The target was a protein annotated as phenylacetic acid catabolic, from Acidobacteria bacterium RIFCSPLOWO2_12_FULL_60_22.

Target sequence: MKFPTWTELAAVNFLTDRVGMYQAREWVGSSYLILSKVAPMVVKDELGHTTMGYDRLERICATPNGREESQKAINKWYPAALDMFGRSESPRQFEYIKWGLKKQPNGELRRQFIADVEPLIAKLGLDIPDPNKNRRFF

Starting minibinder, 89 residues: MTLEELKEEIKEFAAELAAENGLPDRSVEYIEAEILQQYFLIMLIRAYDGDDEVSDDDVTEDDIEELLRRFREWWEENPEERERIRRRR

Co-folded model of the target and the binder:
Amino acid sequence: MKFPTWTELAAVNFLTDRVGMYQAREWVGSSYLILSKVAPMVVKDELGHTTMGYDRLERICATPNGREESQKAINKWYPAALDMFGRSESPRQFEYIKWGLKKQPNGELRRQFIADVEPLIAKLGLDIPDPNKNRRFF
Amino acid sequence: MTLEELKEEIKEFAAELAAENGLPDRSVEYIEAEILQQYFLIMLIRAYDGDDEVSDDDVTEDDIEELLRRFREWWEENPEERERIRRRR
Repeated sequence: MKFPTWTELAAVNFLTDRVGMYQAREWVGSSYLILSKVAPMVVKDELGHTTMGYDRLERICATPNGREESQKAINKWYPAALDMFGRSESPRQFEYIKWGLKKQPNGELRRQFIADVEPLIAKLGLDIPDPNKNRRFF
Repeated sequence: MTLEELKEEIKEFAAELAAENGLPDRSVEYIEAEILQQYFLIMLIRAYDGDDEVSDDDVTEDDIEELLRRFREWWEENPEERERIRRRR
């Protein structure tokens, strides 16, 4: 089995678990009672994971080699995380909103994530990847 | 190996690691959760990279031994992570 570096794991924690946090917040107060009951706990857990990932990256970025490795991981996983929100114009998401299973469209969640994450990437001393490059879904 | 076999091996390892470090019994489930979370993220990365070996069925006991060896090394090198787990209630 091929194992990633600790830096790549931290970047995935920071970015993909934060996507999970945005998605779980959509379940809070949802019409689907099972999700609405567990959603606050899922939000708390995802926040914990993304915070740990960022803290680990801060420690890794304290060295030039760690910063270089972190930049490569962010360049890979930032666009991947943006894609995890799905297509901005997916018809299926609007049915979910109509049924109360989701509050906001995919593109709005992605915009909130971008506004949240880009200052954090900059705080690490890293270049922010172009959010419109290396993308599969807009 | 099955997901249940994987979880049991991780639970046993977490209990051993907690005992070796003088951590309370409640820390065992937090160590277990950390290892499982890392395992699932590794599987996510492999799937994203297009690894043909991405399935729990393809994970061997040697793979899990390597996962746990890497976790122990990381655990020993990162006292901040041990302290985070100790403080969790």

The site on the target combined an N-terminal loop, carrying Met1, Phe3 and Pro4, with a helical surface. That surface offered nonpolar side chains such as Trp6, Leu9, Val12 and Trp77, alongside charged ones such as Glu8, Arg56, Arg59 and Lys76.

All structures and outcomes here came from computation, and none from experiment. Each mutant was made from the best design so far, the template, and compared with it. A replacement was carried forward only if it improved on that template.

## Ile42 to Ala

We begin in the binder's second helix, where Ile42 rested against the target's Phe3 and Pro4. Replacing it with Ala was predicted to impair binding severely, and no reliable pose emerged. A methyl group was probably too small to fill the space beside the target's loop.

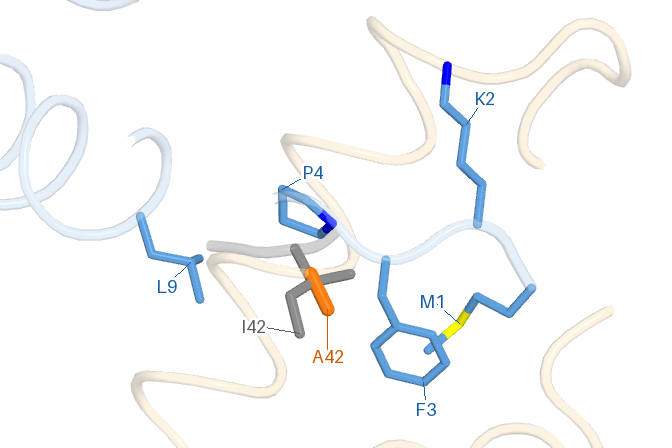
Ile42 to Ala, overlaid on the template's pose, with the old side chain gray, the new one orange and target residues, including Phe3 and Pro4, blue. Only one of the repeated predictions is pictured each time, with dashes for its possible hydrogen bonds; the description keeps to bonds found in a majority of the models.

## Arg46 to Pro

One turn along, the binder's Arg46, which lay against the target's Met1, became Pro. Predicted affinity fell steeply. The binder adopted a different pose, with Pro46 touching the target's Phe137. Proline lacks the amide hydrogen that a helix uses for backbone bonding, so it may have distorted the main interface helix.

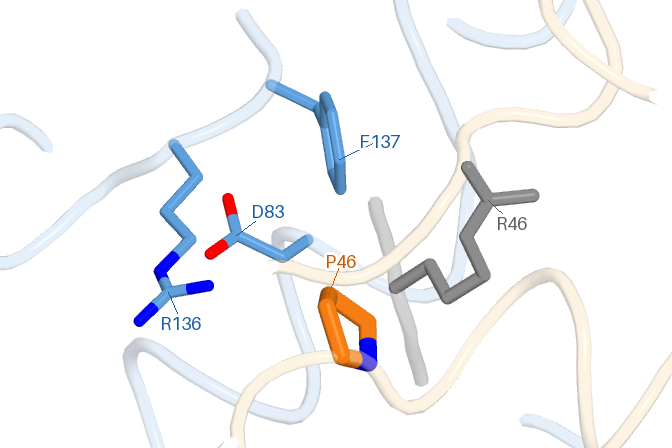
Arg46 to Pro near the target's Asp83, Arg136 and Phe137, with the old binder overlaid on the new pose.

## Ile45 to Glu

Ile45, also in the binder's second helix, sat among the target's Pro4, Glu8, Val12 and Trp77. With Glu in its place, the mutant scored far below the template and could not be positioned with confidence. The likely difficulty was placing a negative charge in a largely nonpolar pocket, beside the negative Glu8.

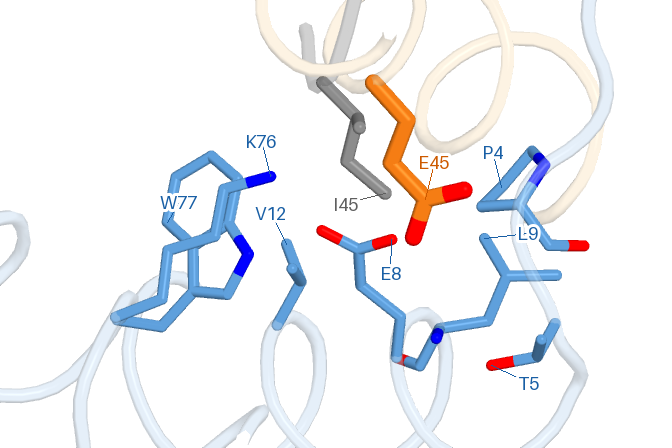
Ile45 to Glu on the template's pose, among target residues including Pro4, Glu8, Val12 and Trp77.

## Glu80 to Pro

Over in the binder's fourth helix, Pro replaced Glu80, which had formed a salt bridge with the target's Arg59. Predicted affinity was essentially unchanged, and the template was kept.

Pro80 had no lasting contact with the target, and the binder's Arg84 left the target's Met52. Meanwhile, the binder's Asn78 gained a hydrogen bond to Arg59, and its Arg70 and Glu81 met the target's Trp6 and Met52, respectively. Either these gains compensated, or the bridge had contributed little.

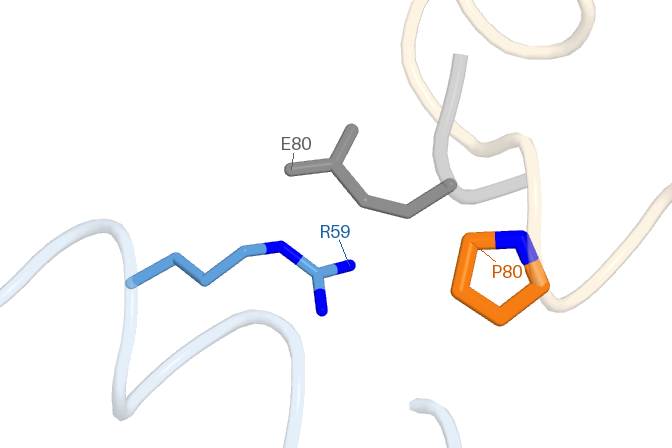
Glu80 to Pro beside the target's Arg59.

## Ile45 to Val

Back at the target's Pro4, Glu8, Val12 and Trp77, the binder's Ile45 was shortened to Val. This was computed to be unfavorable. Val45 still touched Pro4 and Trp77 but no longer reached Glu8 or Val12. Taken with the Glu mutant, this suggested that the pocket needed both nonpolar character and sufficient length.

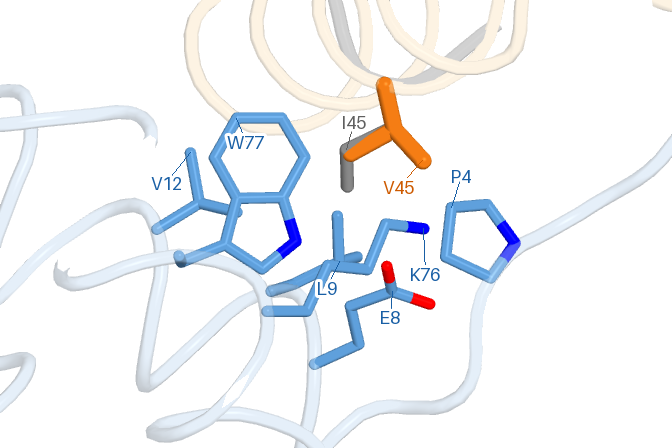
Ile45 to Val, with the target's Pro4, Glu8, Val12 and Trp77 nearby.

## Glu81 to Ala

Glu81, in the binder's fourth helix, formed salt bridges with the target's Arg56 and Arg59. When it became Ala, predicted affinity decreased sharply, and the complex had no dependable arrangement. The neighboring arginines probably needed a negative partner here, particularly with the binder's own Arg84 close by.

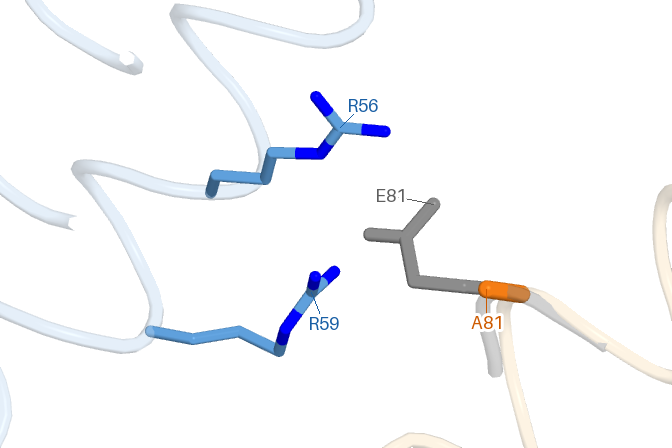
Glu81 to Ala on the template's pose, facing the target's Arg56 and Arg59.

## Arg70 to Asp

In the binder's third helix, Arg70 leaned on the target's Phe3 and hydrogen-bonded to the backbone of its Pro4. The replacement with Asp was computed to be highly unfavorable, leaving the binder's placement uncertain. Short and acidic, Asp presumably could neither cover the ring nor donate that hydrogen bond.

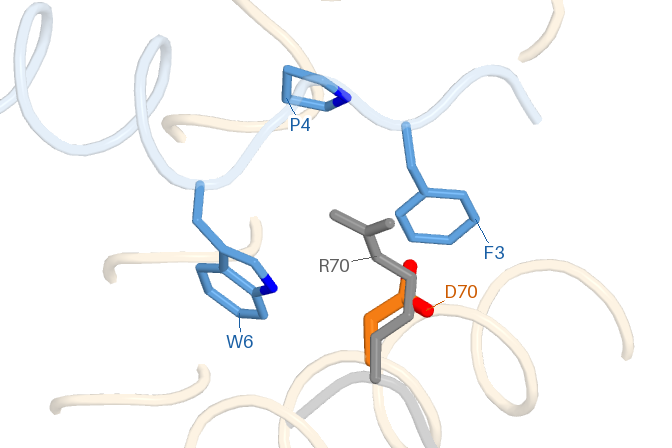
Arg70 to Asp on the template's pose, beside the target's Phe3, Pro4 and Trp6.

## Arg70 to His

The same binder residue, with its contacts to the target's Phe3 and Pro4, was then changed to His. This mutant scored far below the template, again without a trustworthy pose. Histidine can stack and donate hydrogen bonds, so the two results pointed to arginine's reach, or perhaps its positive charge.

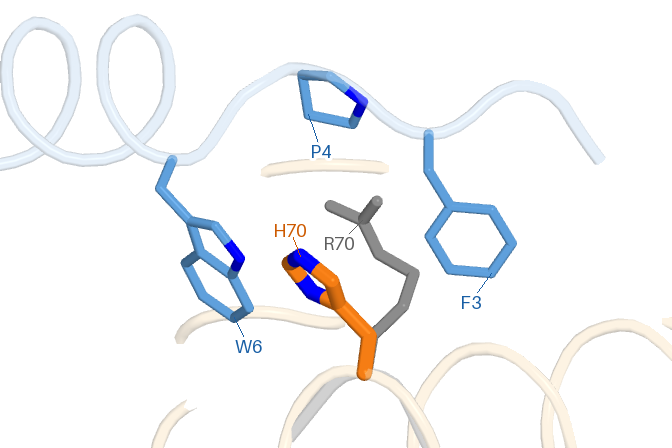
Arg70 to His on the template's pose, with the target's Phe3, Pro4 and Trp6.

## Asp49 to Asn

Asp49, in the binder's second helix, had mixed surroundings: a salt bridge with the target's Lys76, and a like charge nearby in the target's Glu8. Exchanging it for neutral Asn was predicted to impair binding greatly. No convincing pose was found. Since the two side chains are similar in size, the attraction to Lys76 seemed to outweigh the repulsion from Glu8.

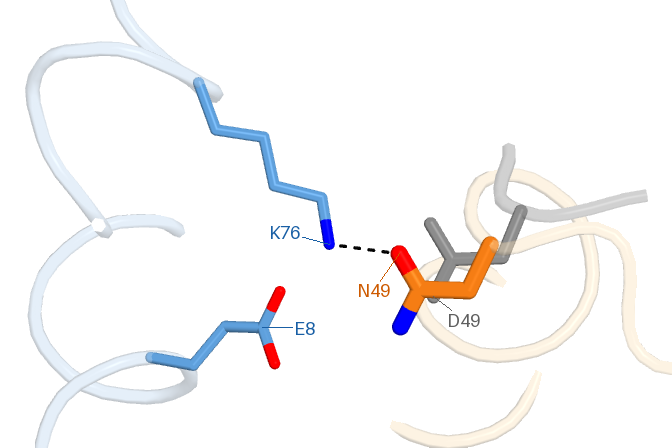
Asp49 to Asn near the target's Glu8 and Lys76.

## Tyr48 to Phe

Next door, the binder's Tyr48 lay against the target's Lys76, Trp77 and Ala80. Changing it to Phe removed its hydroxyl group. Predicted affinity fell a long way, and the pose became unreliable. This implied a role for the hydroxyl, although the contacts did not reveal one.

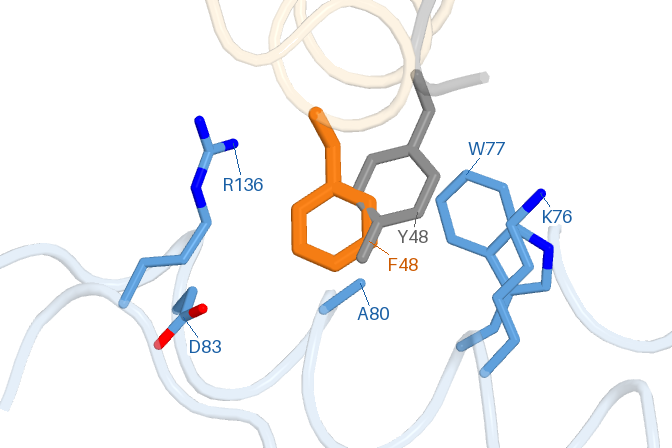
Tyr48 to Phe among target residues including Lys76, Trp77 and Ala80.

## Trp74 to Phe

Trp74, in the binder's third helix, touched the target's Trp6 and Arg56, and it too was changed to Phe. The replacement was predicted to improve binding, and this mutant became the template. Phe74 kept the same partners, so the contacts alone did not explain the gain. Perhaps the smaller ring fitted more comfortably against them.

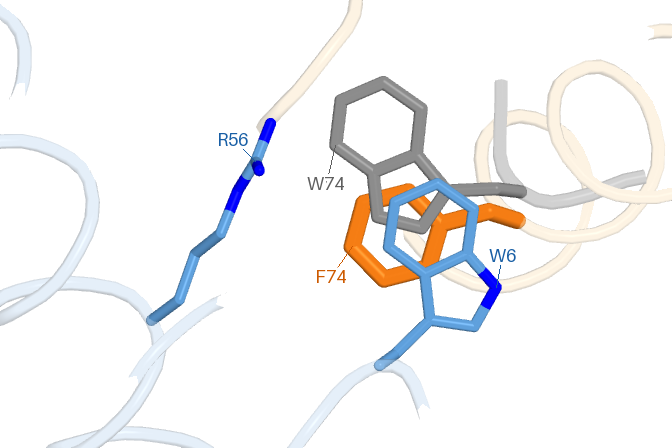
Trp74 to Phe beside the target's Trp6 and Arg56.

## Glu34 to Lys

With Phe74 in place, Lys replaced Glu34, a residue of the binder's second helix that formed a salt bridge with the target's Arg56. The charge reversal was computed to be strongly unfavorable, and it yielded no credible pose. It probably turned an attraction to Arg56 into a repulsion.

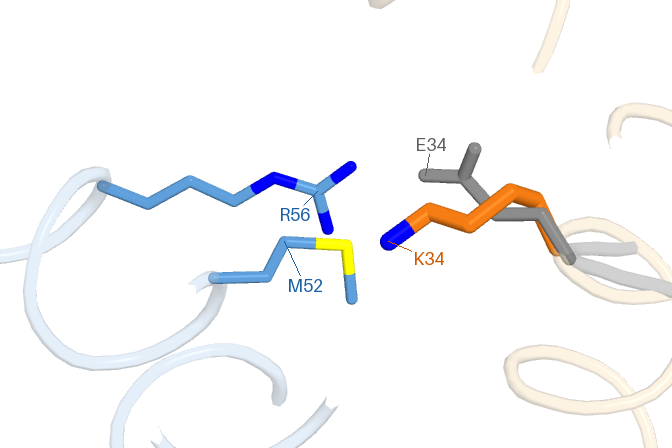
Glu34 to Lys on the template's pose, near the target's Met52 and Arg56.

## Tyr48 to Phe, with Phe74

In this template, the binder's Tyr48 touched the target's Arg136 as well as Lys76, Trp77 and Ala80. Tyr48 to Phe was repeated in that setting, and the mutant scored far below the template.

The pose shifted, yet Phe48 retained all those neighbors and added a backbone hydrogen bond to Arg136. Once more the hydroxyl appeared to matter for reasons the contacts did not show.

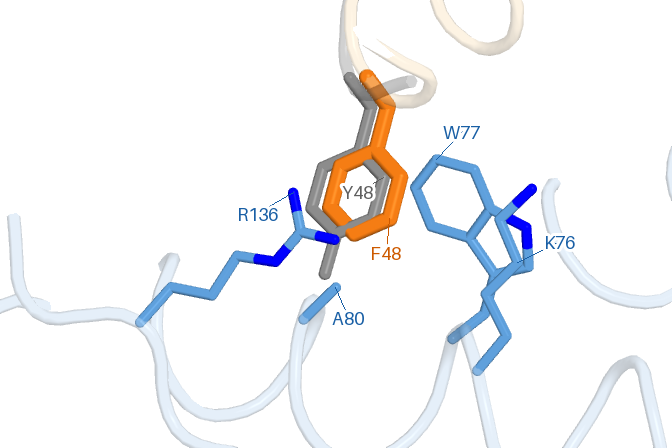
Tyr48 to Phe, with the target's Lys76, Trp77, Ala80 and Arg136.

## Gln38 to Tyr

Gln38, in the binder's second helix, rested on the target's Trp6. When Tyr took its place, predicted affinity rose, giving a new template with both Tyr38 and Phe74.

Tyr38 kept Trp6, reached the target's Leu9 and hydrogen-bonded to its Arg56. The binder's Leu41 also met Leu9, while its Gln37 lost a hydrogen bond to the target's Asp17. Tyrosine plausibly suited this mixed patch by offering a ring to the nonpolar residues and a hydroxyl to the arginine.

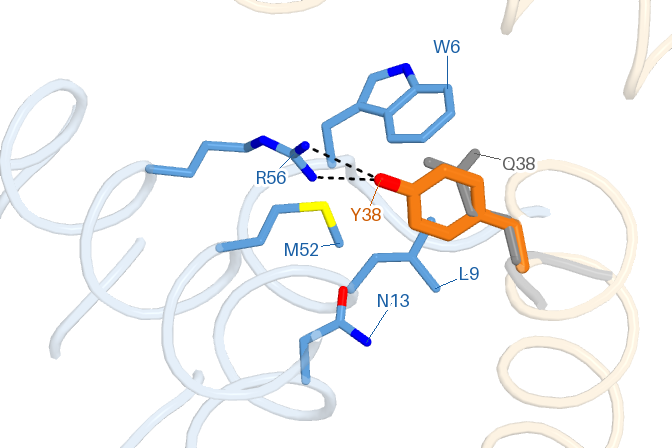
Gln38 to Tyr among target residues including Trp6, Leu9 and Arg56.

## Glu34 to Asp

By now the binder's Glu34 only grazed the target's Met52 and Arg56. It was replaced with Asp, which has the same charge on a shorter side chain. Predicted affinity decreased greatly.

Asp34 made no consistent contact. Elsewhere, the binder's Ile42 gained the target's Met1, and its Leu41 lost the target's Val12. These small changes did not readily explain so large an effect, though both Asp and Lys may have deprived Arg56 of a nearby negative charge.

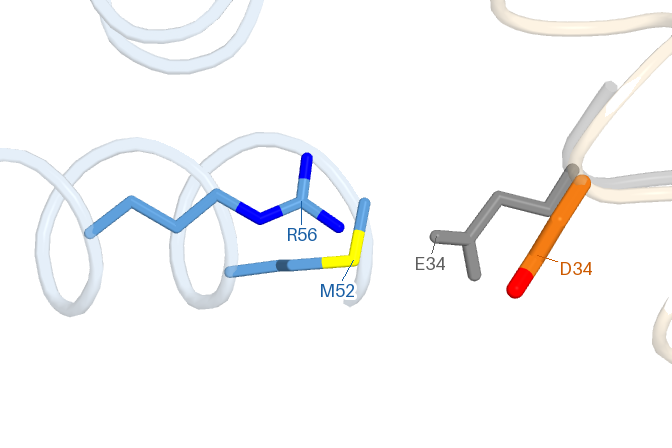
Glu34 to Asp near the target's Met52 and Arg56.

## Ile42 to Leu

The binder's Ile42, still against the target's Phe3 and Pro4, was exchanged for its isomer Leu. This was predicted to impair binding substantially. Leu42 held both partners and added the target's Met1, while the binder's Leu44 met the target's Thr16, so lost contacts were not the explanation. Considering Ala as well, the position seemed to depend on isoleucine's particular branched shape.

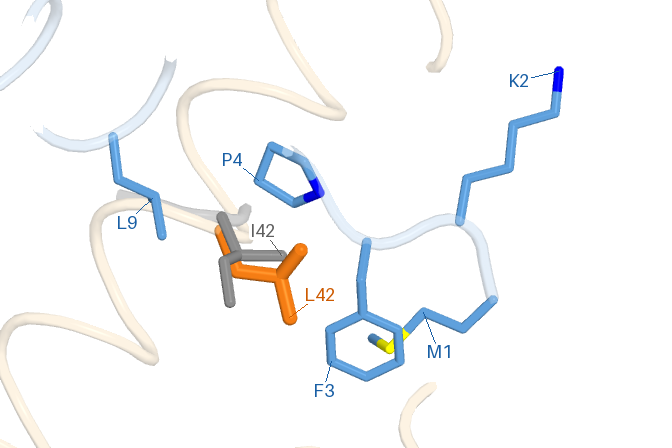
Ile42 to Leu beside target residues including Met1, Phe3 and Pro4.

## Glu80 to Ala

The binder's Glu80 lay along the target's Arg59 and formed a salt bridge with it. A mutant with Ala there scored about level with the template and was not adopted. Ala80 had no persistent partner, while the binder's Ile42 picked up the target's Met1. As with Pro, the bridge looked dispensable, possibly because the binder's Glu81 also paired with Arg59.

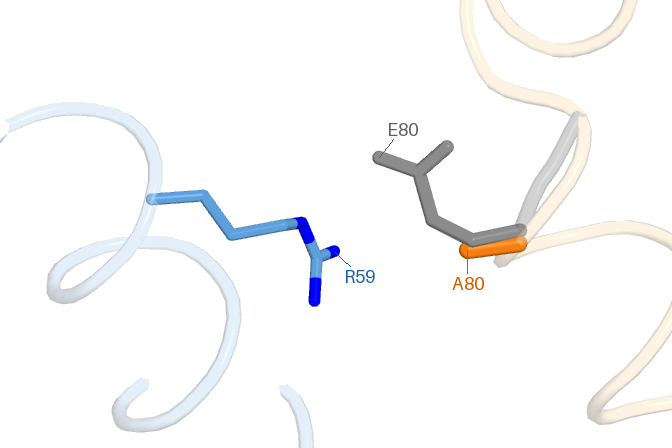
Glu80 to Ala next to the target's Arg59.

## Tyr48 to Met

Met replaced the binder's Tyr48, which had contacted the target's Lys76, Trp77, Ala80 and Arg136, with a backbone hydrogen bond to that arginine. Predicted affinity fell. Met48 kept Lys76, Trp77 and Ala80 but lost Arg136 entirely. Because Phe had kept Arg136 and still fared poorly, that loss was unlikely to be the whole story, and the position probably favored tyrosine's ring and hydroxyl together.

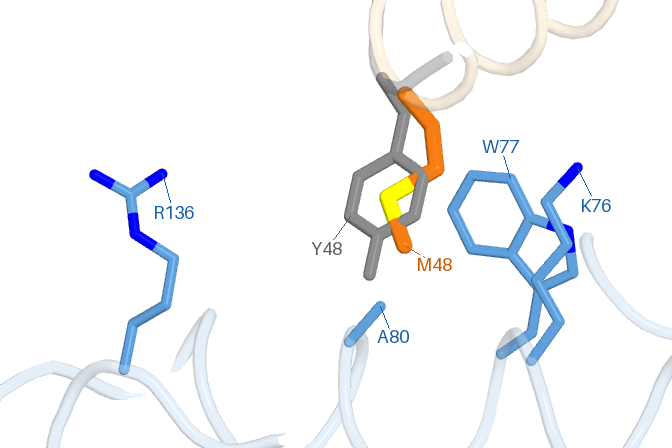
Tyr48 to Met among the target's Lys76, Trp77, Ala80 and Arg136.

## The resulting design

The best design overall carried Trp74 to Phe and Gln38 to Tyr. It scored far above the starting binder, and its interface was predicted with confidence.

Final sequence: MTLEELKEEIKEFAAELAAENGLPDRSVEYIEAEILQYYFLIMLIRAYDGDDEVSDDDVTEDDIEELLRRFREFWEENPEERERIRRRR

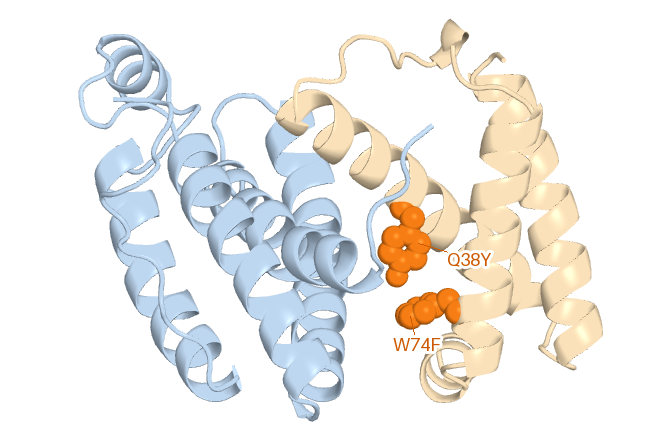
The whole complex, with the target pale blue, the binder pale orange and the binder's Tyr38 and Phe74 side chains as orange spheres.

So what did this target want from a binder? The predictions favored a closely fitted second helix, with Ile42 against the target's Phe3 and Pro4, Ile45 reaching into the pocket by its Val12 and Trp77, and Tyr48 beside its Lys76, Trp77 and Ala80. Around the target's Trp6 and Arg56, they preferred Tyr at binder position 38, able both to pack and to hydrogen-bond, and Phe over the bulkier Trp at 74.

Among the binder's charged residues, they favored Asp49 opposite the target's Lys76, Glu81 opposite its Arg56 and Arg59, Glu34 near its Arg56, and the long Arg70 across its Phe3. Binder position 80 tolerated both replacements tried, despite losing its salt bridge.

The predictions argued against proline in the main interface helix, a charge or a shorter side chain in the nonpolar pocket, and removing or reversing the charges at binder positions 34, 49, 70 and 81. They also called for care with seemingly conservative replacements: Ile42 to Leu, Tyr48 to Phe and Glu34 to Asp each carried a large predicted cost.